User: The target is the PglD N-terminal domain-containing protein from an Actinomycetes bacterium.

Target sequence: MAPQPIVIVGAGGMGREVLQLVRDIENHSAGSWEFAGFLDEVIPAPNLMASVNAHYVGRPSDTTCLNDLPSNCAFAVAVGSGIDRSVNFDLLGSAGLEPATLIHPTAVVGSVVTMEPGQTVCAGTVITTNVRLGVGTQINMLCTVAHDVVVGSFVTLSPGAIISGSVTIGSFATIGSNASVIPGVTLGEGCTVGAGAAVIRDVEPGTTVVGVPAHPISGR

Starting minibinder sequence: MRRFLIFVNHEGRFFINNVEVPDSDEPTDEQIEEALEQIRKQLKEEYGVDEIDEKNVKIQPQAIQQ

This is the structural model for those sequences.
């Protein structure tokens, strides 16, 4: 079958990383994707686009631009904010584009894993068994997602995050680089876990925790 | 060892299982069917889906040690 066209929303550094992810997939086993350019509200620097041999299509908010894409075009949203990802999922979905699921060839995915649409699973990540991932969740490099973990929608796991067994992560949560979470903890919707934090207790929705052991900081 | 991911796409949702084989081997039909049967059971029990359309099944090798 012919490769599916794919556009990447976000032409910054993360966008170039997702383009590399698409290229790594195709270099490992060709035939899935054909990169069709970047979408971004901000016109990207031409030299950066040239450096990755890529072109800018237009703004994701521009319906004329989106209507010119192939009818079977997929999209990936390369922005770290879960809220911003969800906005772009809505924009492109309303235009008829399908969210892509991108799993790096070096990621290890175990048995009985269920992924809602639009996952990004980056290099070196290990997902073990009986794991569920909600819509538009982004799992960066070298993460661990252990057995029986449930991850909500539009969650961001930053590089090196370690999620132990039976953890529940609410939608829109952000887990910082090299943070660790012990088994059985619930991370509330929209919470933020600071980089390097060691979470040993449930985290309330909308709160930020930091440190070893992690503790709430001012109610932001 | 080589790992092959077995994907079932049901209405945009992916159900994933895997098969591991020695480095120069491919999965057998029996290994693939066992992995699919686990997914069929999950689909039936959790989503009330009785059958999988074979067109929605993909098998993908994973990169492992070179």
């Amino acid at each position: 079958m012919a490769p599916q066209p794919i556009v990447i929303v976000g032409a910054g550094g993360m966008g170039r990383e997702v383009l590399q992810l698409v290229r790594d997939i195709e270099n490992h086993s060709a035939g899935s994707w054909e990169f069709a350019g970047f979408l971004d509200e901000v016109i990207p620097a031409p030299n950066l686009m040239a450096s990755v041999n890529a072109h800018y299509v237009g703004r994701p908010s521009d319906t004329t631009c989106l209507n010119d894409l192939p009818s079977n075009c997929a999209f990936a949203v390369a922005v770290g904010s879960g809220i911003d990802r969800s906005v772009n999922f809505d924009l492109l979905g309303s235009a008829g584009l399908e969210p892509a699921t991108l799993i790096h060839p070096t990621a290890v995915v175990g048995s009985v894993v269920t992924m809602e649409p639009g996952q990004t699973v980056c290099a070196g990540t290990v997902i073990t068994t009986n794991v569920r991932l909600g819509v538009g969740t982004q799992i960066n490099m070298l993460c661990t997602v252990a057995h029986d973990v449930v991850v909500g929608s539009f969650v961001t796991l930053s590089p090196g995050a370690i999620i132990s067994g039976s953890v529940t992560i609410g939608s829109f949560a952000t887990i910082g680089s090299n943070a660790s979470v012990i088994p059985g903890v619930t991370l509330g919707e929209g919470c933020t876990v600071g980089a390097g934090a060691a979470v040993i207790r449930d985290v309330e929705p909308g709160t930020t925790v930091v440190g070893v052991p992690a503790h709430p900081i001012s109610g932001r | 060892m080589r790992r092959f991911l077995i994907f079932v796409n049901h209405e945009g949702r992916f159900f994933i299982n895997n098969v591991e084989v020695p480095d120069s081997d491919e999965p057998t039909d029996e290994q693939i069917e066992e992995a699919l049967e686990q997914i069929r059971k999950q689909l039936k029990e959790e989503y009330g889906v009785d059958e999988i359309d074979e067109k929605n099944v993909k098998i993908q090798p994973q990169a492992i040690q070179q």

Reply: The structures and binding effects here are model predictions, so experiments might show something different.

User: Is the variant with binder swaps Phe15Leu and Glu20Leu predicted to bind the target more strongly than the starting design?

Reply: Yes, it appears to bind more strongly, and it becomes the template. Both positions lie in the binder's second strand. Leu15 rests against target Thr114 just as Phe15 does, so an aromatic ring seems unnecessary there. Neither Glu20 nor Leu20 holds a lasting contact with the target. The contacts don't explain the gain or show which swap is responsible.

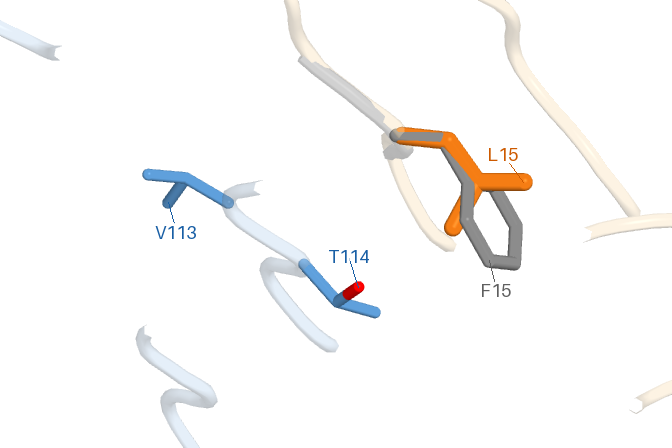
Phe15Leu near target Val113 and Thr114, with the old side chain gray, the new one orange and target residues blue. Here and below, any dashes link polar atoms that lie close in one sampled model; a bond that most other predictions lack is treated as absent in the text.

User: What would you expect Phe7Ile, Ile16Trp and Gln42His to do to the strength of binding, if anything?

Reply: Probably weaken it greatly, and the binder can no longer be placed reliably on the target. In the template, first-strand Phe7 lies against target Ile103, and helical Gln42 hydrogen-bonds to target Thr114. Second-strand Ile16 nestles among target Val109, Val113 and Met115, while its backbone pairs with target Val112 and Val113. Tryptophan may be too bulky there, though any of the swaps could contribute.

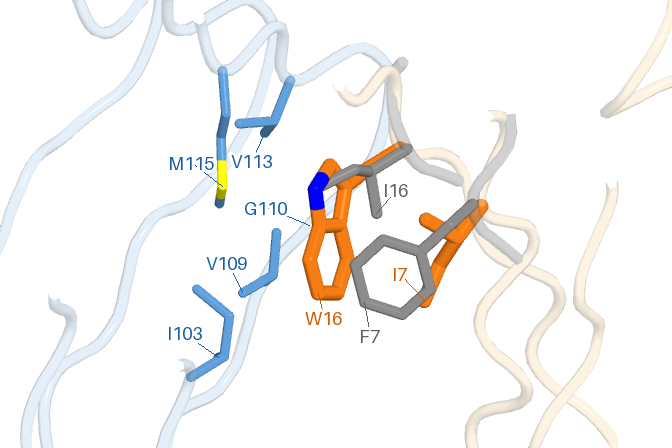
Ile16Trp and Phe7Ile with target Ile103, Val109, Val113 and Met115.

User: Would Leu15Met and Ala63Leu leave the binder binding any differently from the template?

Reply: Yes, more weakly, by prediction. Met15 only grazes target Val113 and Thr114, giving up leucine's firmer contact with Thr114, and binder Ile16 loses its packing against Val113. In the binder's tail, Leu63 keeps alanine's contacts with target Pro105 and adds target His28 and Thr106. The loosened strand may outweigh those additions.

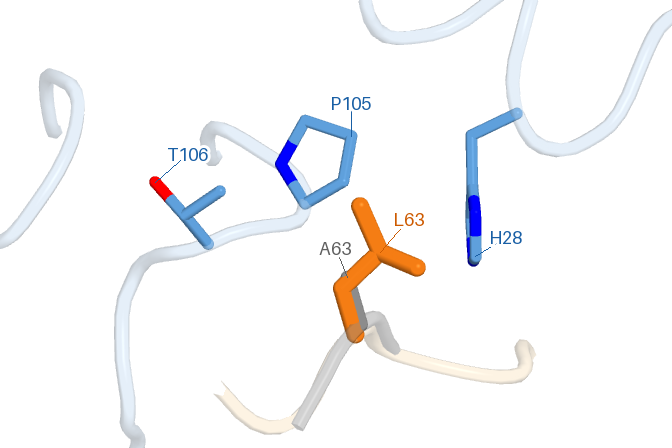
Ala63Leu beside target His28, Pro105 and Thr106.

User: Are Phe14Asp and Leu15Phe harmful or helpful together?

Reply: Neither, apparently, in the predictions, so the template stays. In the second strand, Asp14 loses the ring's contact with target Thr101 but keeps the backbone hydrogen bond to target Met115. Phe15 covers target Thr114 as leucine does. Binder Gln60 and Gln62 gain hydrogen bonds to the backbone of target Ile103 and His104, while binder Asn18 loses its bond to target Gly110. These changes may offset each other.

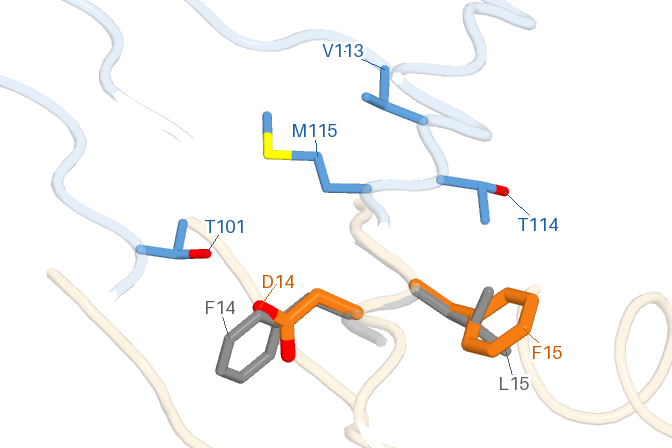
Phe14Asp and Leu15Phe with target Thr101, Val113, Thr114 and Met115.

User: How would you describe the impact of Glu46Pro on binding?

Reply: Strongly negative, most likely. Glu46, in the binder's helix, forms a salt bridge with target Arg132, whereas Pro46 makes no persistent contact. Binder Ile16 also loses its packing against target Val113. Proline both removes the charge and tends to disrupt helices, so the predicted loss could reflect either effect.

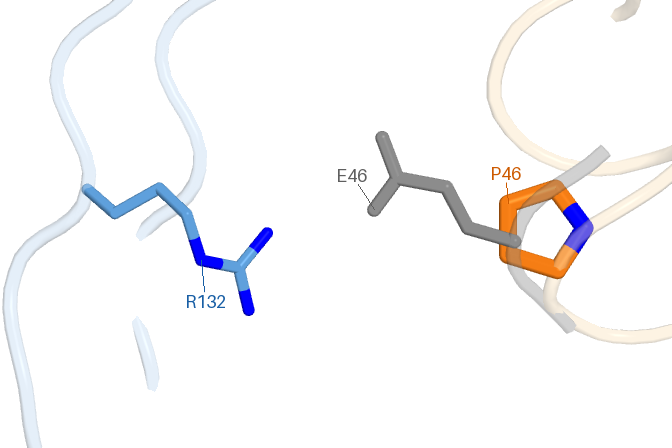
Glu46Pro opposite target Arg132.

User: Is the variant with Asn18Arg and Tyr47Phe going to bind the target worse?

Reply: No, it is predicted to bind about equally, and the template is unchanged. Second-strand Asn18 hydrogen-bonds to the backbone of target Val109 and Gly110, while Arg18 simply leans on Gly110. In the helix, Tyr47 brushes target Thr114, Glu116 and Arg132, and Phe47 has no lasting contact. Asparagine's hydrogen bonds and tyrosine's hydroxyl both seem dispensable.

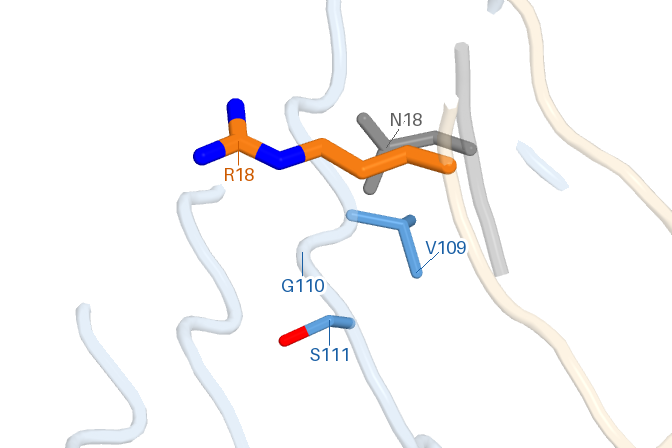
Asn18Arg beside target Val109, Gly110 and Ser111.

User: Is the variant with Phe14Trp, Asn17Gln and Asn56Asp predicted to bind more strongly?

Reply: No, it appears to bind more weakly. Trp14 preserves phenylalanine's contacts with target Thr101 and Met115. Second-strand Asn17 sits against target Ser111, but the longer Gln17 only skims Ser111 and Val112. Loop position 56 stays off the target either way, and binder Arg13 loses contact with target Thr114. A poorer fit along the strand is plausible, but no swap is isolated.

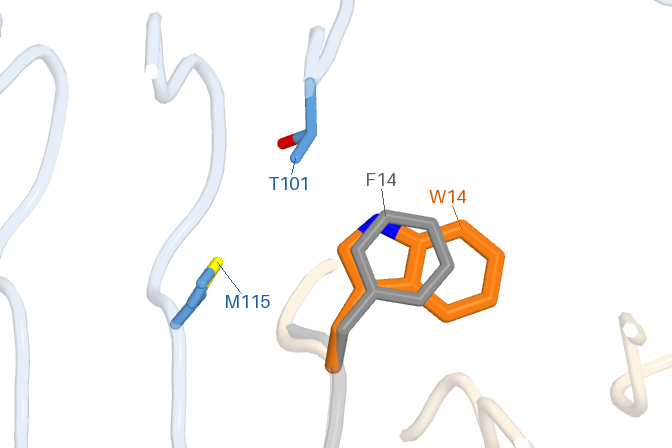
Phe14Trp with target Thr101 and Met115.

User: What would you expect from Phe14Asp combined with Ile16Phe?

Reply: Probably much weaker binding. Asp14 again gives up target Thr101, and binder Asn18 again loses its bond to target Gly110. Phe16 retains isoleucine's contacts and also reaches target Ile103. Since Asp14 is tolerated alongside Leu15Phe, suspicion falls on Phe16. Its ring may fit this hydrophobic patch awkwardly despite touching more of it.

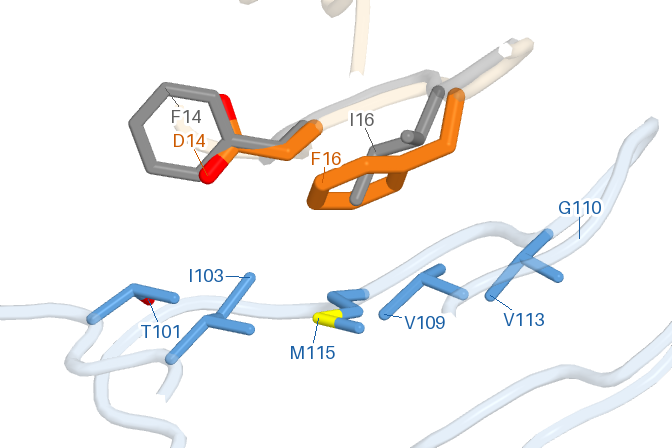
Ile16Phe and Phe14Asp with target Thr101, Ile103, Val109, Val113 and Met115.

User: Would Ile16Pro, Asn17Asp and Gln62Gly leave the binder binding any differently?

Reply: Yes, far more weakly, according to the model. Pro16 still touches target Val109 and Val113, but loses target Met115 and the backbone bonds to Val112 and Val113. Proline has no amide hydrogen and suits strands poorly, making it the likeliest cause. Asp17 stays against target Ser111, and in the tail Gly62 trades glutamine's glancing contacts for a backbone bond to target His28. Neighboring contacts shift too, with binder Leu5 moving from target Val109 to Ile103, which binder Phe7 leaves.

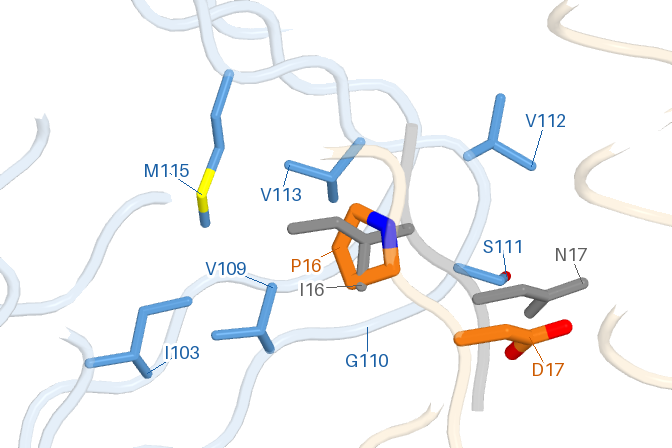
Ile16Pro and Asn17Asp along target Val109, Ser111, Val112, Val113 and Met115.

User: Are Arg13Met, Phe14Ile and Pro61Gln harmful or helpful?

Reply: Very harmful, apparently, to predicted binding. Second-strand Arg13 forms a salt bridge with target Glu116, while uncharged Met13 keeps only the contact with target Thr114. Ile14 preserves phenylalanine's contacts. In the third strand, Gln61 keeps proline's backbone bond to target His28 but leaves target Ser29. Binder Tyr47 gains a hydrogen bond to target Arg132, and binder Ile16 loses packing against target Val113. The missing salt bridge is a reasonable suspect, though it is not tested alone.

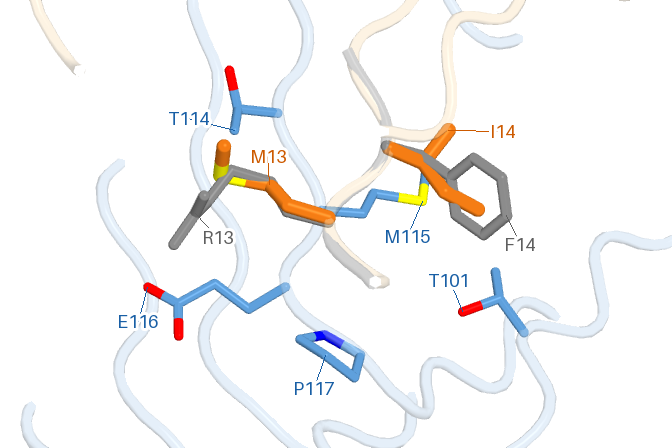
Phe14Ile and Arg13Met with target Thr101, Thr114, Met115 and Glu116.

User: How would you describe the impact of Phe14Trp with Gln62Met?

Reply: Positive, most likely, and this predicted gain makes it the new template. Trp14 keeps the contacts with target Thr101 and Met115. Gln62 only brushes the target, whereas Met62 settles against target Pro105 and bonds to target His28 through its backbone. A nonpolar chain plausibly suits the proline ring better. Binder Leu5 and Gln60 also engage target Ile103, though binder Arg13 leaves target Thr114. Trp14 also appears in a weaker variant, so Met62 is the more tempting explanation, without being isolated.

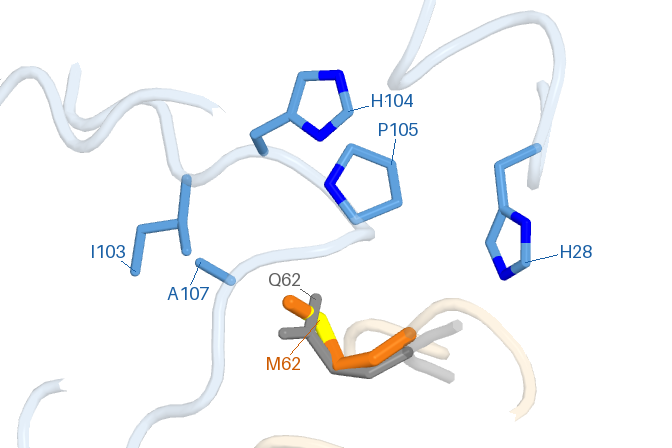
Gln62Met among target His28, Ile103, His104, Pro105 and Ala107.

User: Is the variant with Ile16Ala and Val21Ser going to bind worse?

Reply: Yes, it is predicted to bind far worse. Ala16 keeps the backbone bonds to target Val112 and Val113, but its methyl group cannot replace isoleucine's packing against Val113 and Met115, even though binder Trp14 now leans on Met115. Strand pairing alone seems insufficient. Second-strand position 21 stays clear of the target, although serine could affect the binder's own fold.

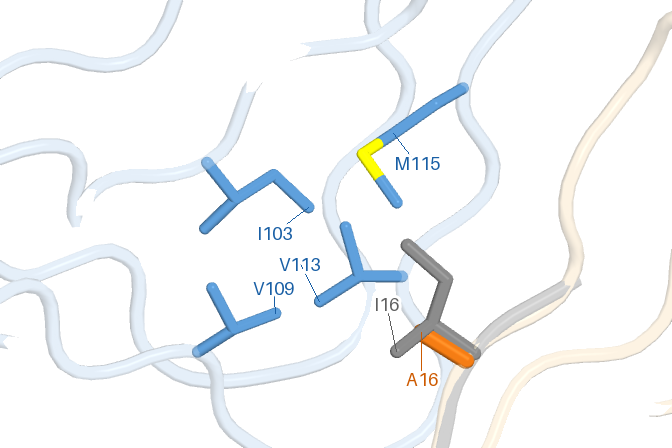
Ile16Ala facing target Ile103, Val109, Val113 and Met115.

User: Is the Ile64Pro variant predicted to bind more strongly?

Reply: Yes, it appears to, and it becomes the template. Ile64, in the tail, makes no steady contact, and Pro64 only grazes target His28. So light a touch hardly explains the gain. Proline may instead stiffen the tail beside binder Met62 and Ala63, lowering the cost of holding them against the target.

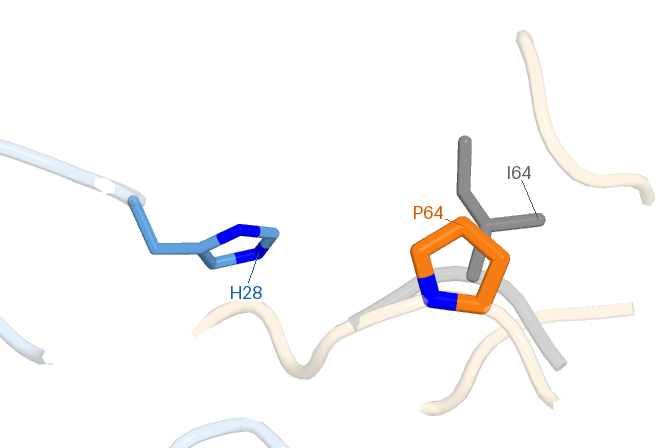
Ile64Pro near target His28.

User: What would you expect Phe7Trp and Ile16His to do to binding?

Reply: Probably weaken it severely, with no dependable bound arrangement emerging. Phe7 normally meets target Ile103, and Ile16 meets target Val113 and Met115. Histidine puts a polar ring at that hydrophobic site, and tryptophan may crowd it further. Without a trustworthy structure, both explanations are tentative.

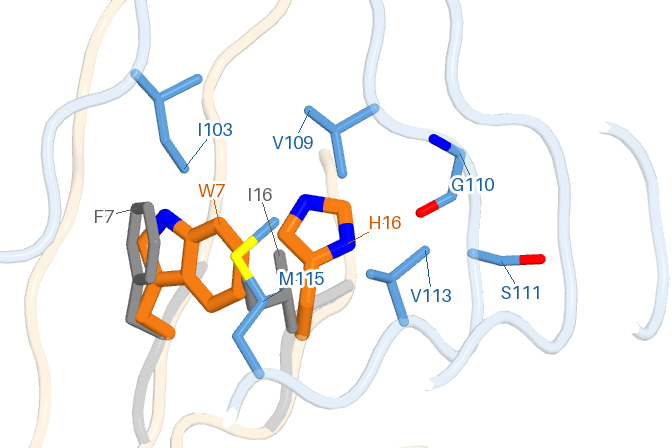
Ile16His and Phe7Trp with target Ile103, Val109, Val113 and Met115.

User: Would Glu11Lys and Asn17Gln leave the binder binding any differently from the template?

Reply: Yes, more weakly, the model suggests. Loop position 11 holds no target contact with either charge. Asn17 touches target Gly110, Ser111 and Val112 only lightly in this template, and Gln17 rests more firmly on Ser111. Binder Asn18 gains a bond to the backbone of target Val109, while binder Leu15 loses target Thr114. The contacts give no clear reason, but both variants containing Gln17 fare worse, hinting that its extra length is unwelcome.

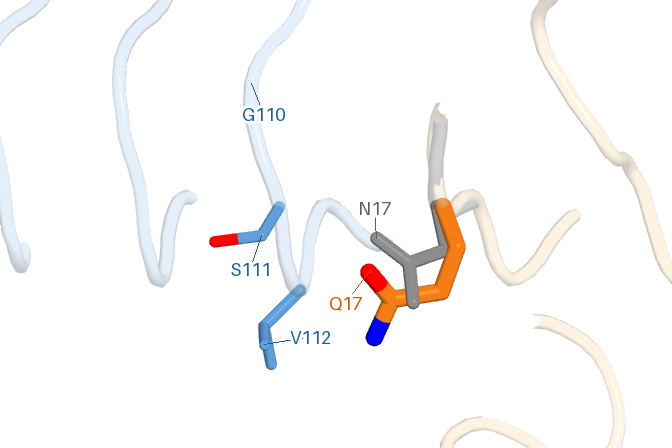
Asn17Gln beside target Gly110, Ser111 and Val112.

User: Are Phe7Met, Asn18Ala and Val57Ile harmful or helpful?

Reply: Helpful, apparently, so the predictions make this the template. Ala18 replaces asparagine's faint contacts with close packing on target Gly110 and a backbone bond to target Ser111. A small side chain may let the strand approach this loop more closely. Met7 touches target Ile103 less than phenylalanine does, and binder Leu5 and Gln60 lose that residue. Third-strand position 57 stays off the target. New hydrogen bonds link binder Arg3, Asn17 and Lys58 to target Val109, Val112 and Ser32, respectively. The credit cannot be divided among the swaps.

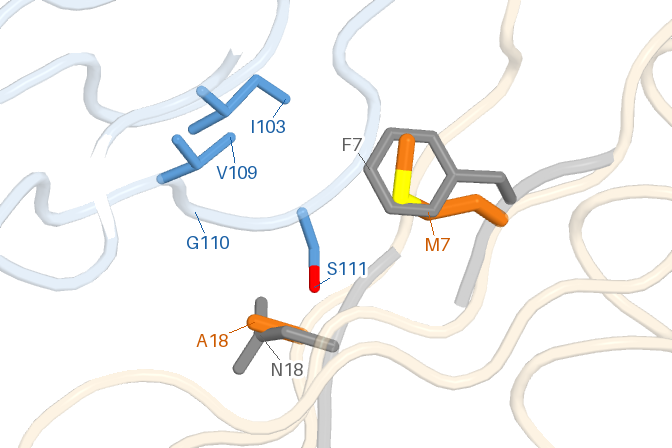
Asn18Ala and Phe7Met with target Ile103, Val109, Gly110 and Ser111.

User: How would you describe the impact of Gln60Tyr, Met62Ile and Ala63Glu?

Reply: Negative, most likely, so the template stands. Third-strand Tyr60 gains packing and a hydrogen bond with target Ile103, where glutamine has no lasting contact. However, Ile62 keeps target Pro105 but loses the backbone bond to target His28. Glu63 stays bonded to Pro105 while trading target Thr106 for His28, and binder Lys58 loses target Ser32. A less well seated tail may account for the predicted loss.

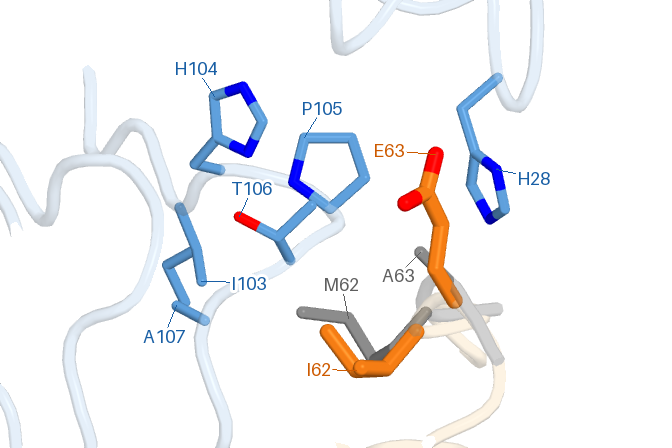
Met62Ile and Ala63Glu with target His28, Pro105 and Thr106.

User: Which design comes out best, and what does this target want from a binder?

Reply: The best carries Phe7Met, Phe14Trp, Phe15Leu, Asn18Ala, Glu20Leu, Val57Ile, Gln62Met and Ile64Pro. It is predicted to bind far better than the starting design, with a confidently modelled interface.

Final sequence: MRRFLIMVNHEGRWLINAVLVPDSDEPTDEQIEEALEQIRKQLKEEYGVDEIDEKNIKIQPMAPQQ

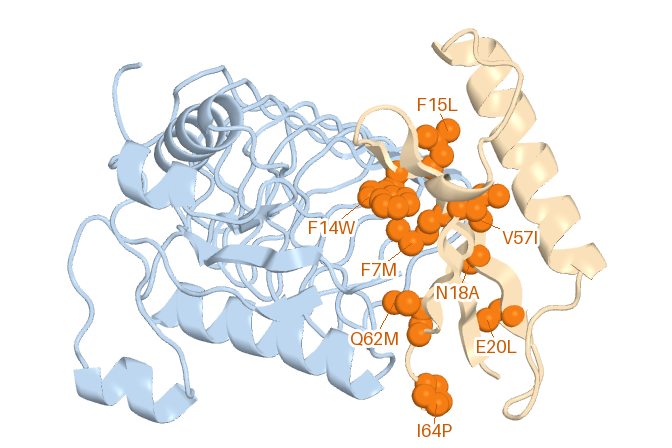
The final complex, with the target pale blue, the binder pale orange and side chains that differ from the start as orange spheres.

The predictions favor a binder strand that pairs with target Val112 through Met115, anchored by the medium-sized, branched, hydrophobic Ile16. Every variant with an aromatic, tiny or proline residue there fares far worse, although each includes other swaps. Along that strand, the best design has Trp14 against target Thr101, Leu15 beside it, and compact Asn17 and Ala18 at the target's Gly110 and Ser111 loop. Positions 14 and 18 appear more forgiving than 16.

Around this core, the predictions favor positive Arg13 opposite target Glu116, negative Glu46 opposite target Arg132, and polar Gln42 at target Thr114. In the tail region, they favor Pro61 by target His28 and Ser29, nonpolar Met62 and small Ala63 against target Pro105, and Pro64 next to them. They argue against proline in the pairing strand or at helical position 46, against losing the salt bridges and, more tentatively, against lengthening positions 17 or 63.